Side-chain swaps in a nanobody designed against a sea cucumber EGF-like domain-containing protein

The starting design is a nanobody (VHH) that rests its CDR2 and CDR3 loops against the C-terminal part of its target, an EGF-like domain-containing protein from Aspidochirotida. All structures and outcomes described here come from model predictions, not from experiments.

Target sequence: MICINTQGSFTCECDSDHSWVENQCVANPYRSDLRCGGGFIAPNGDVAICNKDGVFYCCSNANWCGNTIHHCICSGCINYRGFRR

Starting design: EVQLVESGGGLVQPGGSLRLSCAASGFTFSDALMAWFRQAPGKEREGVSGIDIRDGTTYYADSVKGRFTISSDNAKNTVYLQMNSLRPEDTAVYYCARVDTERQGGHTIITDIYWGKGTLVTVSS

In silico complex, binder last:
Amino acid sequence: MICINTQGSFTCECDSDHSWVENQCVANPYRSDLRCGGGFIAPNGDVAICNKDGVFYCCSNANWCGNTIHHCICSGCINYRGFRR
Amino acid sequence: EVQLVESGGGLVQPGGSLRLSCAASGFTFSDALMAWFRQAPGKEREGVSGIDIRDGTTYYADSVKGRFTISSDNAKNTVYLQMNSLRPEDTAVYYCARVDTERQGGHTIITDIYWGKGTLVTVSS
């Protein structure tokens, strides 16, 4: 958590590697550079995924997060929102 | 038996429009993941656009975004690709596809793709 003092007050927010969950910063399972899959480690220490709640929720077979057909519908692509099946 | 029958291909001038149709049968259309792929001479087949029939979510290649629109008529078991502002590099055989998926843990992967016969689109002066 990063807090900035503003003349007797302050504003707090998580850095880019964490998200605010239940009053604390939790390490993201996804990377800010939009890399994913094998060879890419997320801030939480696991193999990076894509943020299912974000804009770029599919991992392409070239290890990039995105929302195009090349990211979501290909052999080796992973859709973290699911195709509702 | 799964059947996918494409139509609507042809010769068109640059900047023109075409609408492709894909009549589907032999499976439950209402929960299908459908897509259009294309293959230009000497190139690998590539994805163009997809649609999840259940919720209407659409997918596009960056090269066609804003020019192509995928849609469906669920009563007719038909998927459409409206192609506007066509360019010579859009010349290809266009294939309708049904895309099968499998849930693995908290995510979904593609397990198989069933192809139509294709319809040729030629964009030339």

Residues are numbered sequentially along each chain, without an antibody numbering scheme. Binder L33 (CDR1), Y59 (CDR2), V99 and I110 (both CDR3) gather around target I73, and all but V99 also meet target F83. Binder framework residues G47 and Y60 hydrogen-bond to target H70 and I69, while binder R54 and D55 lie against the target's basic tail, R84 and R85. Each design is compared with the best one so far, called the incumbent, and swaps always refer to the binder.

Design 1 carries T101D in CDR3, and predicted binding is greatly improved. The threonine packed against target F83, which the aspartate only grazes. Binder R54 now packs on F83 but loses its hydrogen bond to the R84 backbone, and binder Y59 gains one to target N79. A negative charge may suit the nearby arginines, although the contacts alone do not explain so large a gain. This design becomes the incumbent.

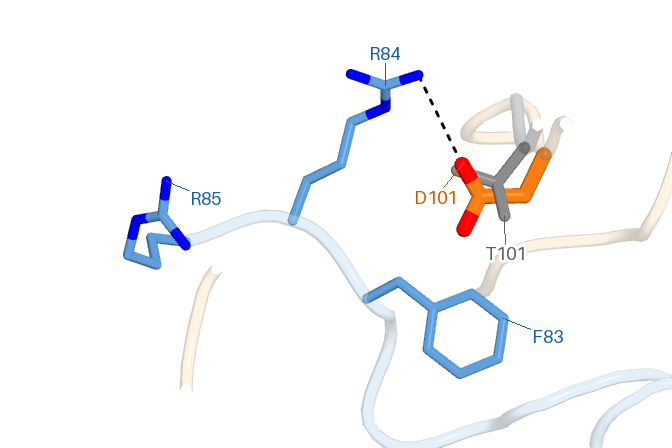
T101D beside target F83, R84 and R85, with the old side chain gray, the new one orange and target residues blue. Each close-up shows one of several predicted models, with close polar atoms joined by dashes; the text goes by what most predictions agree on, which may be fewer bonds.

Design 2 combines G50D+V99T+T108A+I110Y, and predicted binding is sharply reduced. The model cannot place it with confidence. In the incumbent, binder G50, V99 and I110 all border target I73, so added charge, polarity and bulk may disrupt a nonpolar patch. No single swap can be blamed.

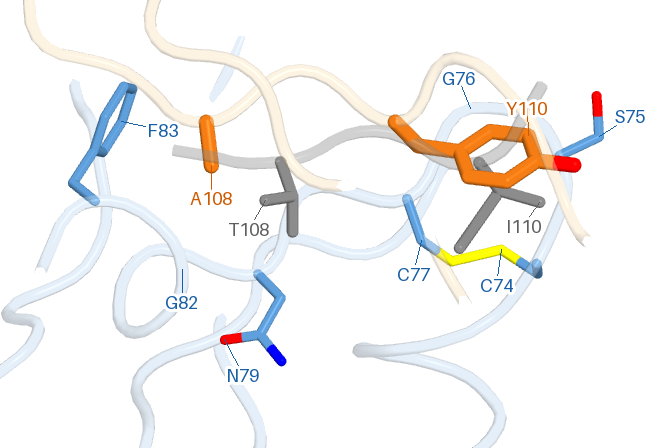
I110Y and T108A with target C74 through C77, N79, G82 and F83.

With L33F+D101N, design 3 has greatly reduced predicted binding. No reliable pose emerges. The leucine's fit against target I73 and the charge at binder position 101 change together, and either could matter.

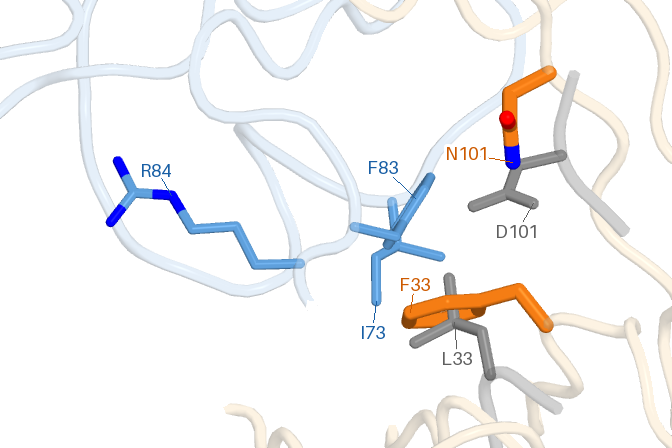
L33F and D101N with target I73, F83 and R84.

Design 4 introduces Y59M+D101E+H107I+I110V, and predicted binding is much reduced. Binder E101 forms a salt bridge with target R84, and I107 keeps the histidine's packing on target I78 and Y80. However, M59 gives up the tyrosine's contacts with target Y57, I69 and N79 while picking up F83, and the shorter V110 no longer packs on I73. The backbone bond from binder Y60 to target I69 also disappears. The salt bridge apparently cannot offset the looser center.

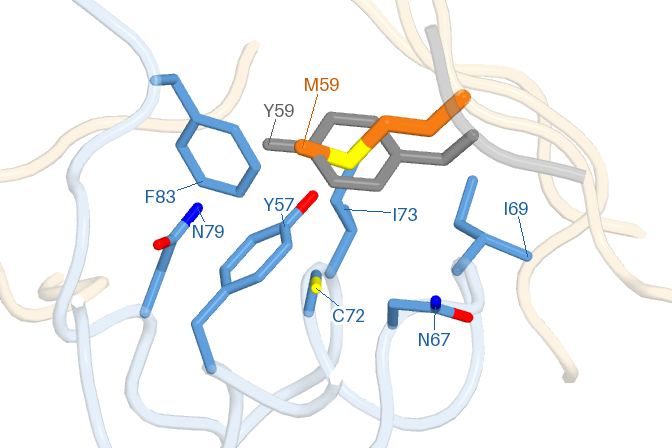
Y59M among target Y57, I69, C72, I73, N79 and F83.

T108Y alone, in design 5, leaves predicted binding reduced. This CDR3 position keeps its backbone hydrogen bond with target N79 but stops packing on F83. Binder I109 gains packing on target I78, while binder I110 trades its contact with I73 for backbone bonds to G76 and C77. The large ring seems to shift the loop away from the hydrophobic residues it covered.

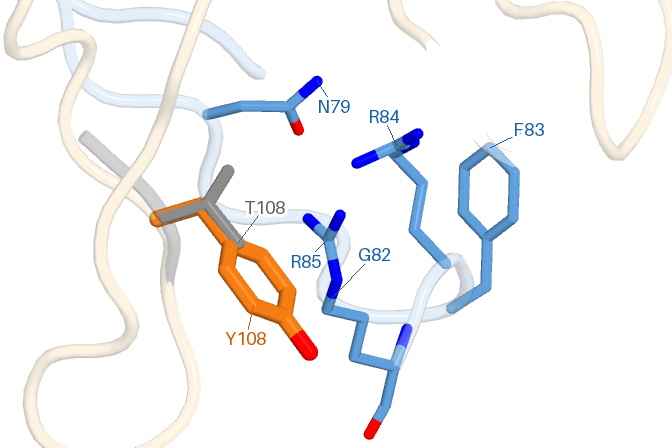
T108Y with target N79, G82, F83, R84 and R85.

Design 6 pairs L33G+Y59G, and predicted binding is heavily reduced. Its pose is uncertain. Glycine removes side chains that covered target I73 and, at position 59, also Y57, I69 and C72, probably leaving little to hold the patch.

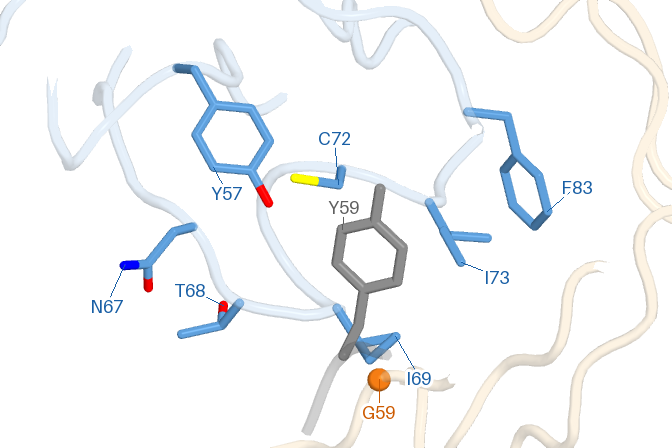
Y59G facing target Y57, I69, C72, I73 and F83.

Predicted binding for design 7, with only Y59K, is greatly reduced. The model finds no dependable arrangement. Lysine is long, but it presumably cannot replace a broad ring that packs on the target's short helix and hydrogen-bonds to N79.

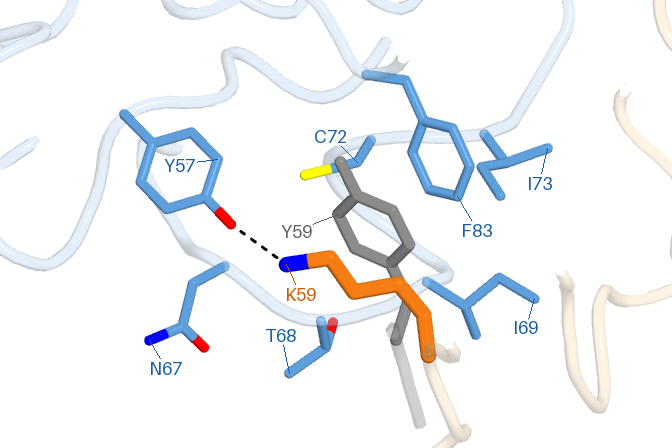
Y59K near target Y57, I69, C72, I73 and F83.

Design 8 makes the swaps A35G+G50S+T57I+Y59H, with predicted binding again strongly reduced. It has no trustworthy pose. The first three binder positions only brushed the target, so the smaller, more polar ring at 59 is a plausible cause, though it is not isolated here.

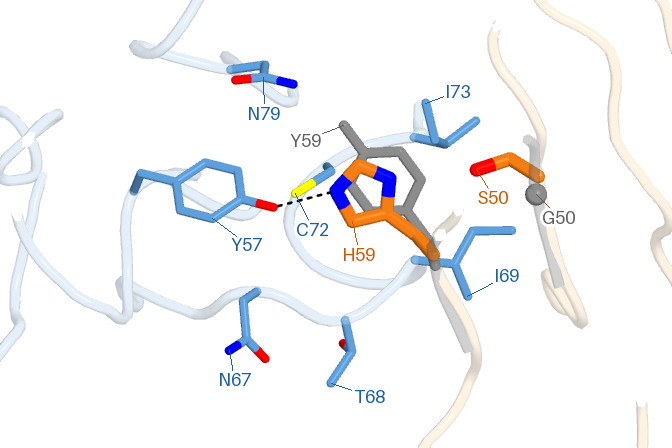
Y59H and G50S with target Y57, I69, C72, I73 and N79.

In design 9, Y59R greatly reduces predicted binding. The complex again cannot be modelled with confidence. Arginine has a flat end and can donate hydrogen bonds, yet it fares like lysine, suggesting that this largely nonpolar site favors tyrosine's shape and neutrality.

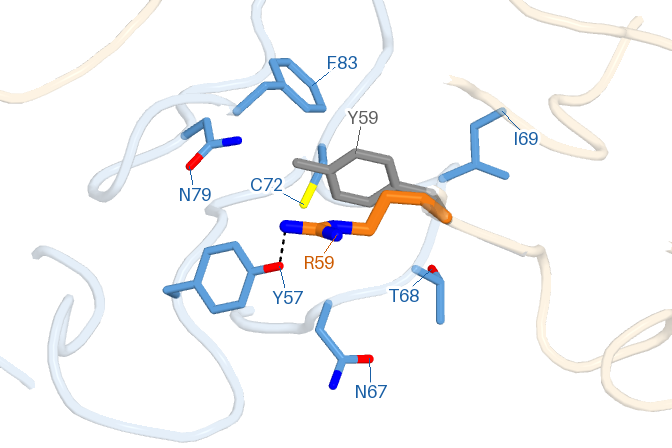
Y59R near target Y57, I69, C72, N79 and F83.

Design 10 carries T57I+V99A+D101T+H107Y, and predicted binding is essentially unchanged. Binder A99 and I110 loosen their hold on target I73, Y107 keeps Y80 but not I78, T101 has no lasting contact, and G47 loses its bond to target H70. In return, binder A61 packs on H70, I109 packs on I78, and I110 bonds to the G76 backbone. Gains and losses may cancel, even without the aspartate. Design 1 remains the incumbent.

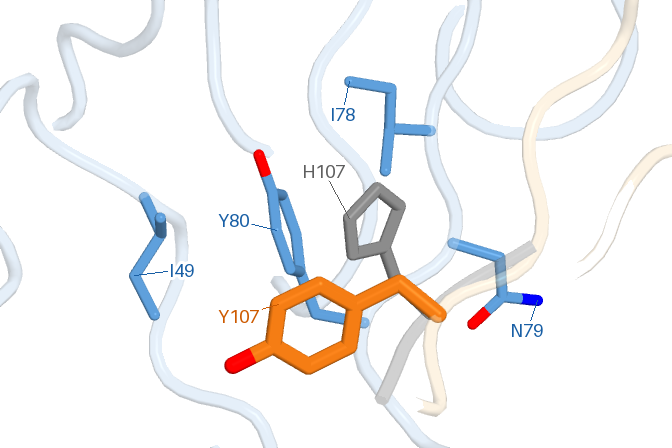
H107Y with target I49, I78, N79 and Y80.

For design 11, L33I+R54G+D101T+I113E, predicted binding is far reduced. Binder I33 contacts target F83 instead of I73, as does the restored T101. G54 loses the arginine's contacts with F83 and R85, and position 113 stays off the interface. Binder Y59 also lets go of target Y57 and N79. Weaker central packing may contribute, but the swaps cannot be separated.

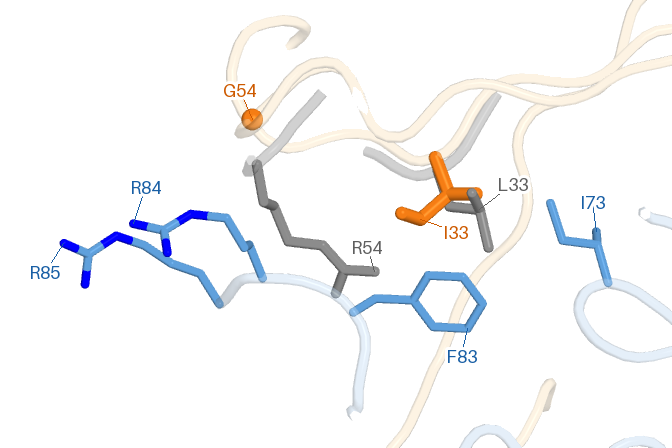
R54G and L33I with target I73, F83, R84 and R85.

Design 12 changes only L33H, and predicted binding is severely reduced. No convincing pose is found. A rigid, polar ring is probably a poor substitute for leucine against the aliphatic side chain of target I73.

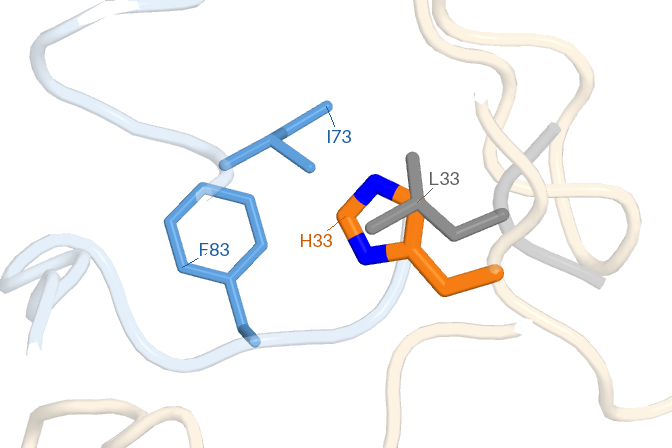
L33H beside target I73 and F83.

A35N+R54G+D101T+I109V gives design 13 greatly reduced predicted binding. Its placement is unresolved. Asparagine may crowd binder position 35, next to target I69, but the design also drops R54 and D101, so the cause stays open.

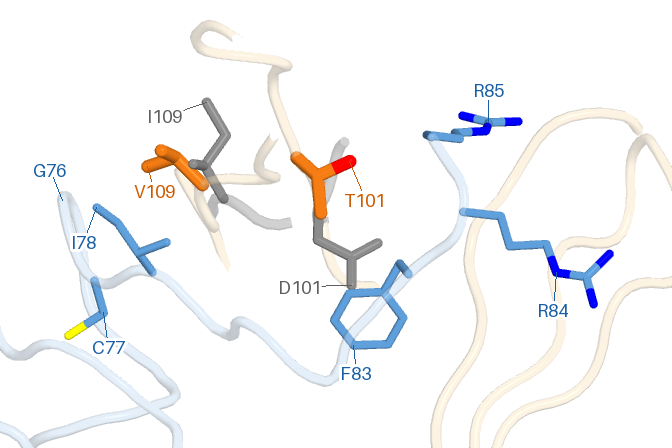
I109V and D101T with target G76, C77, I78, F83, R84 and R85.

Design 14 carries D55N in CDR2, and predicted binding is reduced. The incumbent's aspartate has no stable target contact, and the asparagine only skims F83 and R84, so contacts do not account for the drop. Because the two side chains are similar in shape, lost long-range attraction to the basic tail is a reasonable inference.

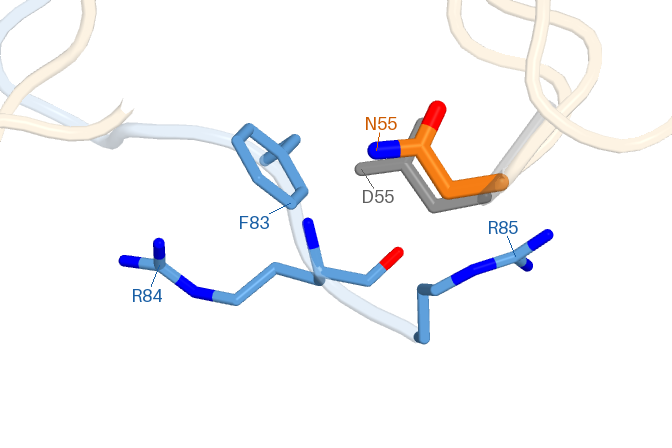
D55N near target F83, R84 and R85.

With T57L+I109T, design 15 shows improved predicted binding. Binder T57 only brushed target Y57, whereas leucine reaches R81 and packs against it. Binder T109 settles on target I78, which the isoleucine touched lightly. Both swaps seem to tighten the rim of the interface, though their shares are unknown. This design is the new incumbent.

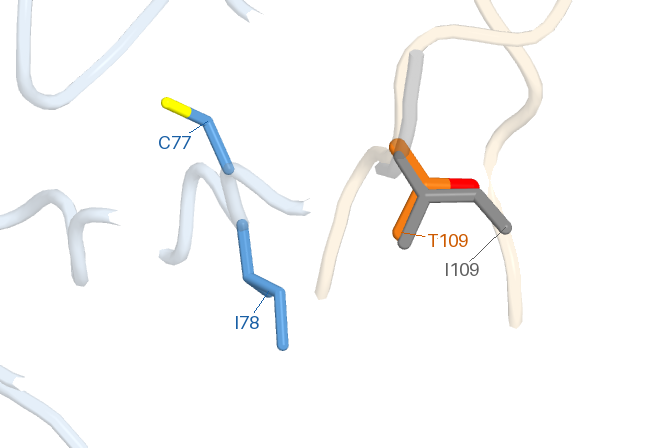
I109T with target C77 and I78.

Design 16 adds L33I+V99E+T108V+I110P, and predicted binding is drastically reduced. The model settles on no firm pose. Binder positions 33, 99 and 110 all packed on target I73. Glutamate would bring a charge to that patch and proline would constrain CDR3, either of which could be costly.

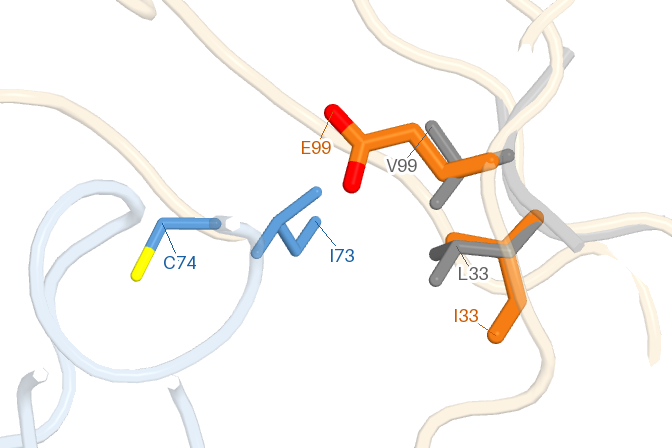
V99E and L33I with target I73 and C74, the variant laid onto the earlier design's pose.

Design 17 carries R54G+R103E+T108S+I113E, and predicted binding is improved. Binder R103 only grazed target F83, whereas E103 forms a salt bridge with R85. S108 keeps the backbone bond with target N79, and now packs on F83 and hydrogen-bonds to its backbone. G54 gives up packing on F83 and R85, but binder D52 engages R84 and L33 packs on F83. Binder Y59 loses its bond to N79, and E113 makes no steady contact. Trading arginines for acids plausibly suits the basic tail, although no swap is isolated and R54G and I113E both appeared in a poorer design. Design 17 takes over as the incumbent.

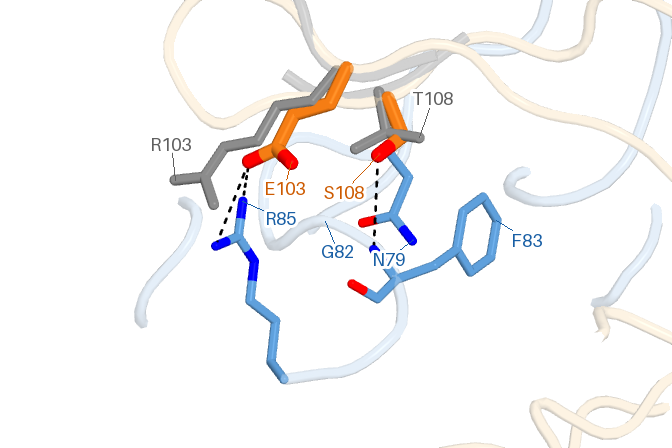
T108S and R103E with target N79, G82, F83 and R85.

In design 18, L33Y+A35V+D55E+G106D, predicted binding is greatly reduced. A confident pose is lacking. The larger residues at 33 and 35 may crowd target I73 and I69. Binder D55 and G106 both hydrogen-bonded to target R85, and the swaps may disturb that fit despite adding negative charge.

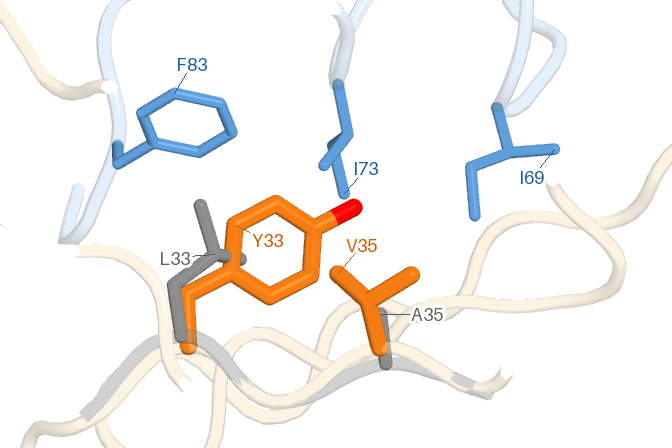
L33Y and A35V with target I69, I73 and F83, the variant laid onto the earlier design's pose.

The best design overall is design 17, which differs from the start by R54G+T57L+T101D+R103E+T108S+I109T+I113E. Its predicted binding is greatly improved over the start, and its interface is modelled with confidence. In this complex, binder D101 forms a salt bridge with target R84.

Final design: EVQLVESGGGLVQPGGSLRLSCAASGFTFSDALMAWFRQAPGKEREGVSGIDIGDGLTYYADSVKGRFTISSDNAKNTVYLQMNSLRPEDTAVYYCARVDDEEQGGHSTITDEYWGKGTLVTVSS

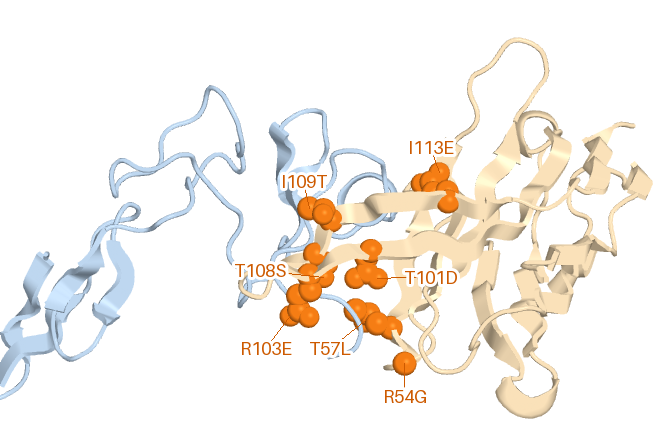
The whole final complex, with the target pale blue, the binder pale orange and side chains that differ from the start as orange spheres.

The predictions favor a hydrophobic center over target I69, C72, I73 and F83, supplied by binder L33, Y59, V99 and I110. The evidence is firmest for tyrosine at 59 and leucine at 33, where single swaps reduce predicted binding sharply and no design with a replacement holds its ground. Along target I78 to F83, they favor a small hydroxyl side chain at binder 108, with its backbone bonded to N79, and packing from H107 and T109. Around target R84 and R85, they favor acidic binder residues, here D52, D55, D101 and E103, with G106 bonding through its backbone. They disfavor charged or polar replacements in the center, a bulky ring at 108 and neutralizing D55, and extra acidity does not rescue designs that also disturb the packing on I73.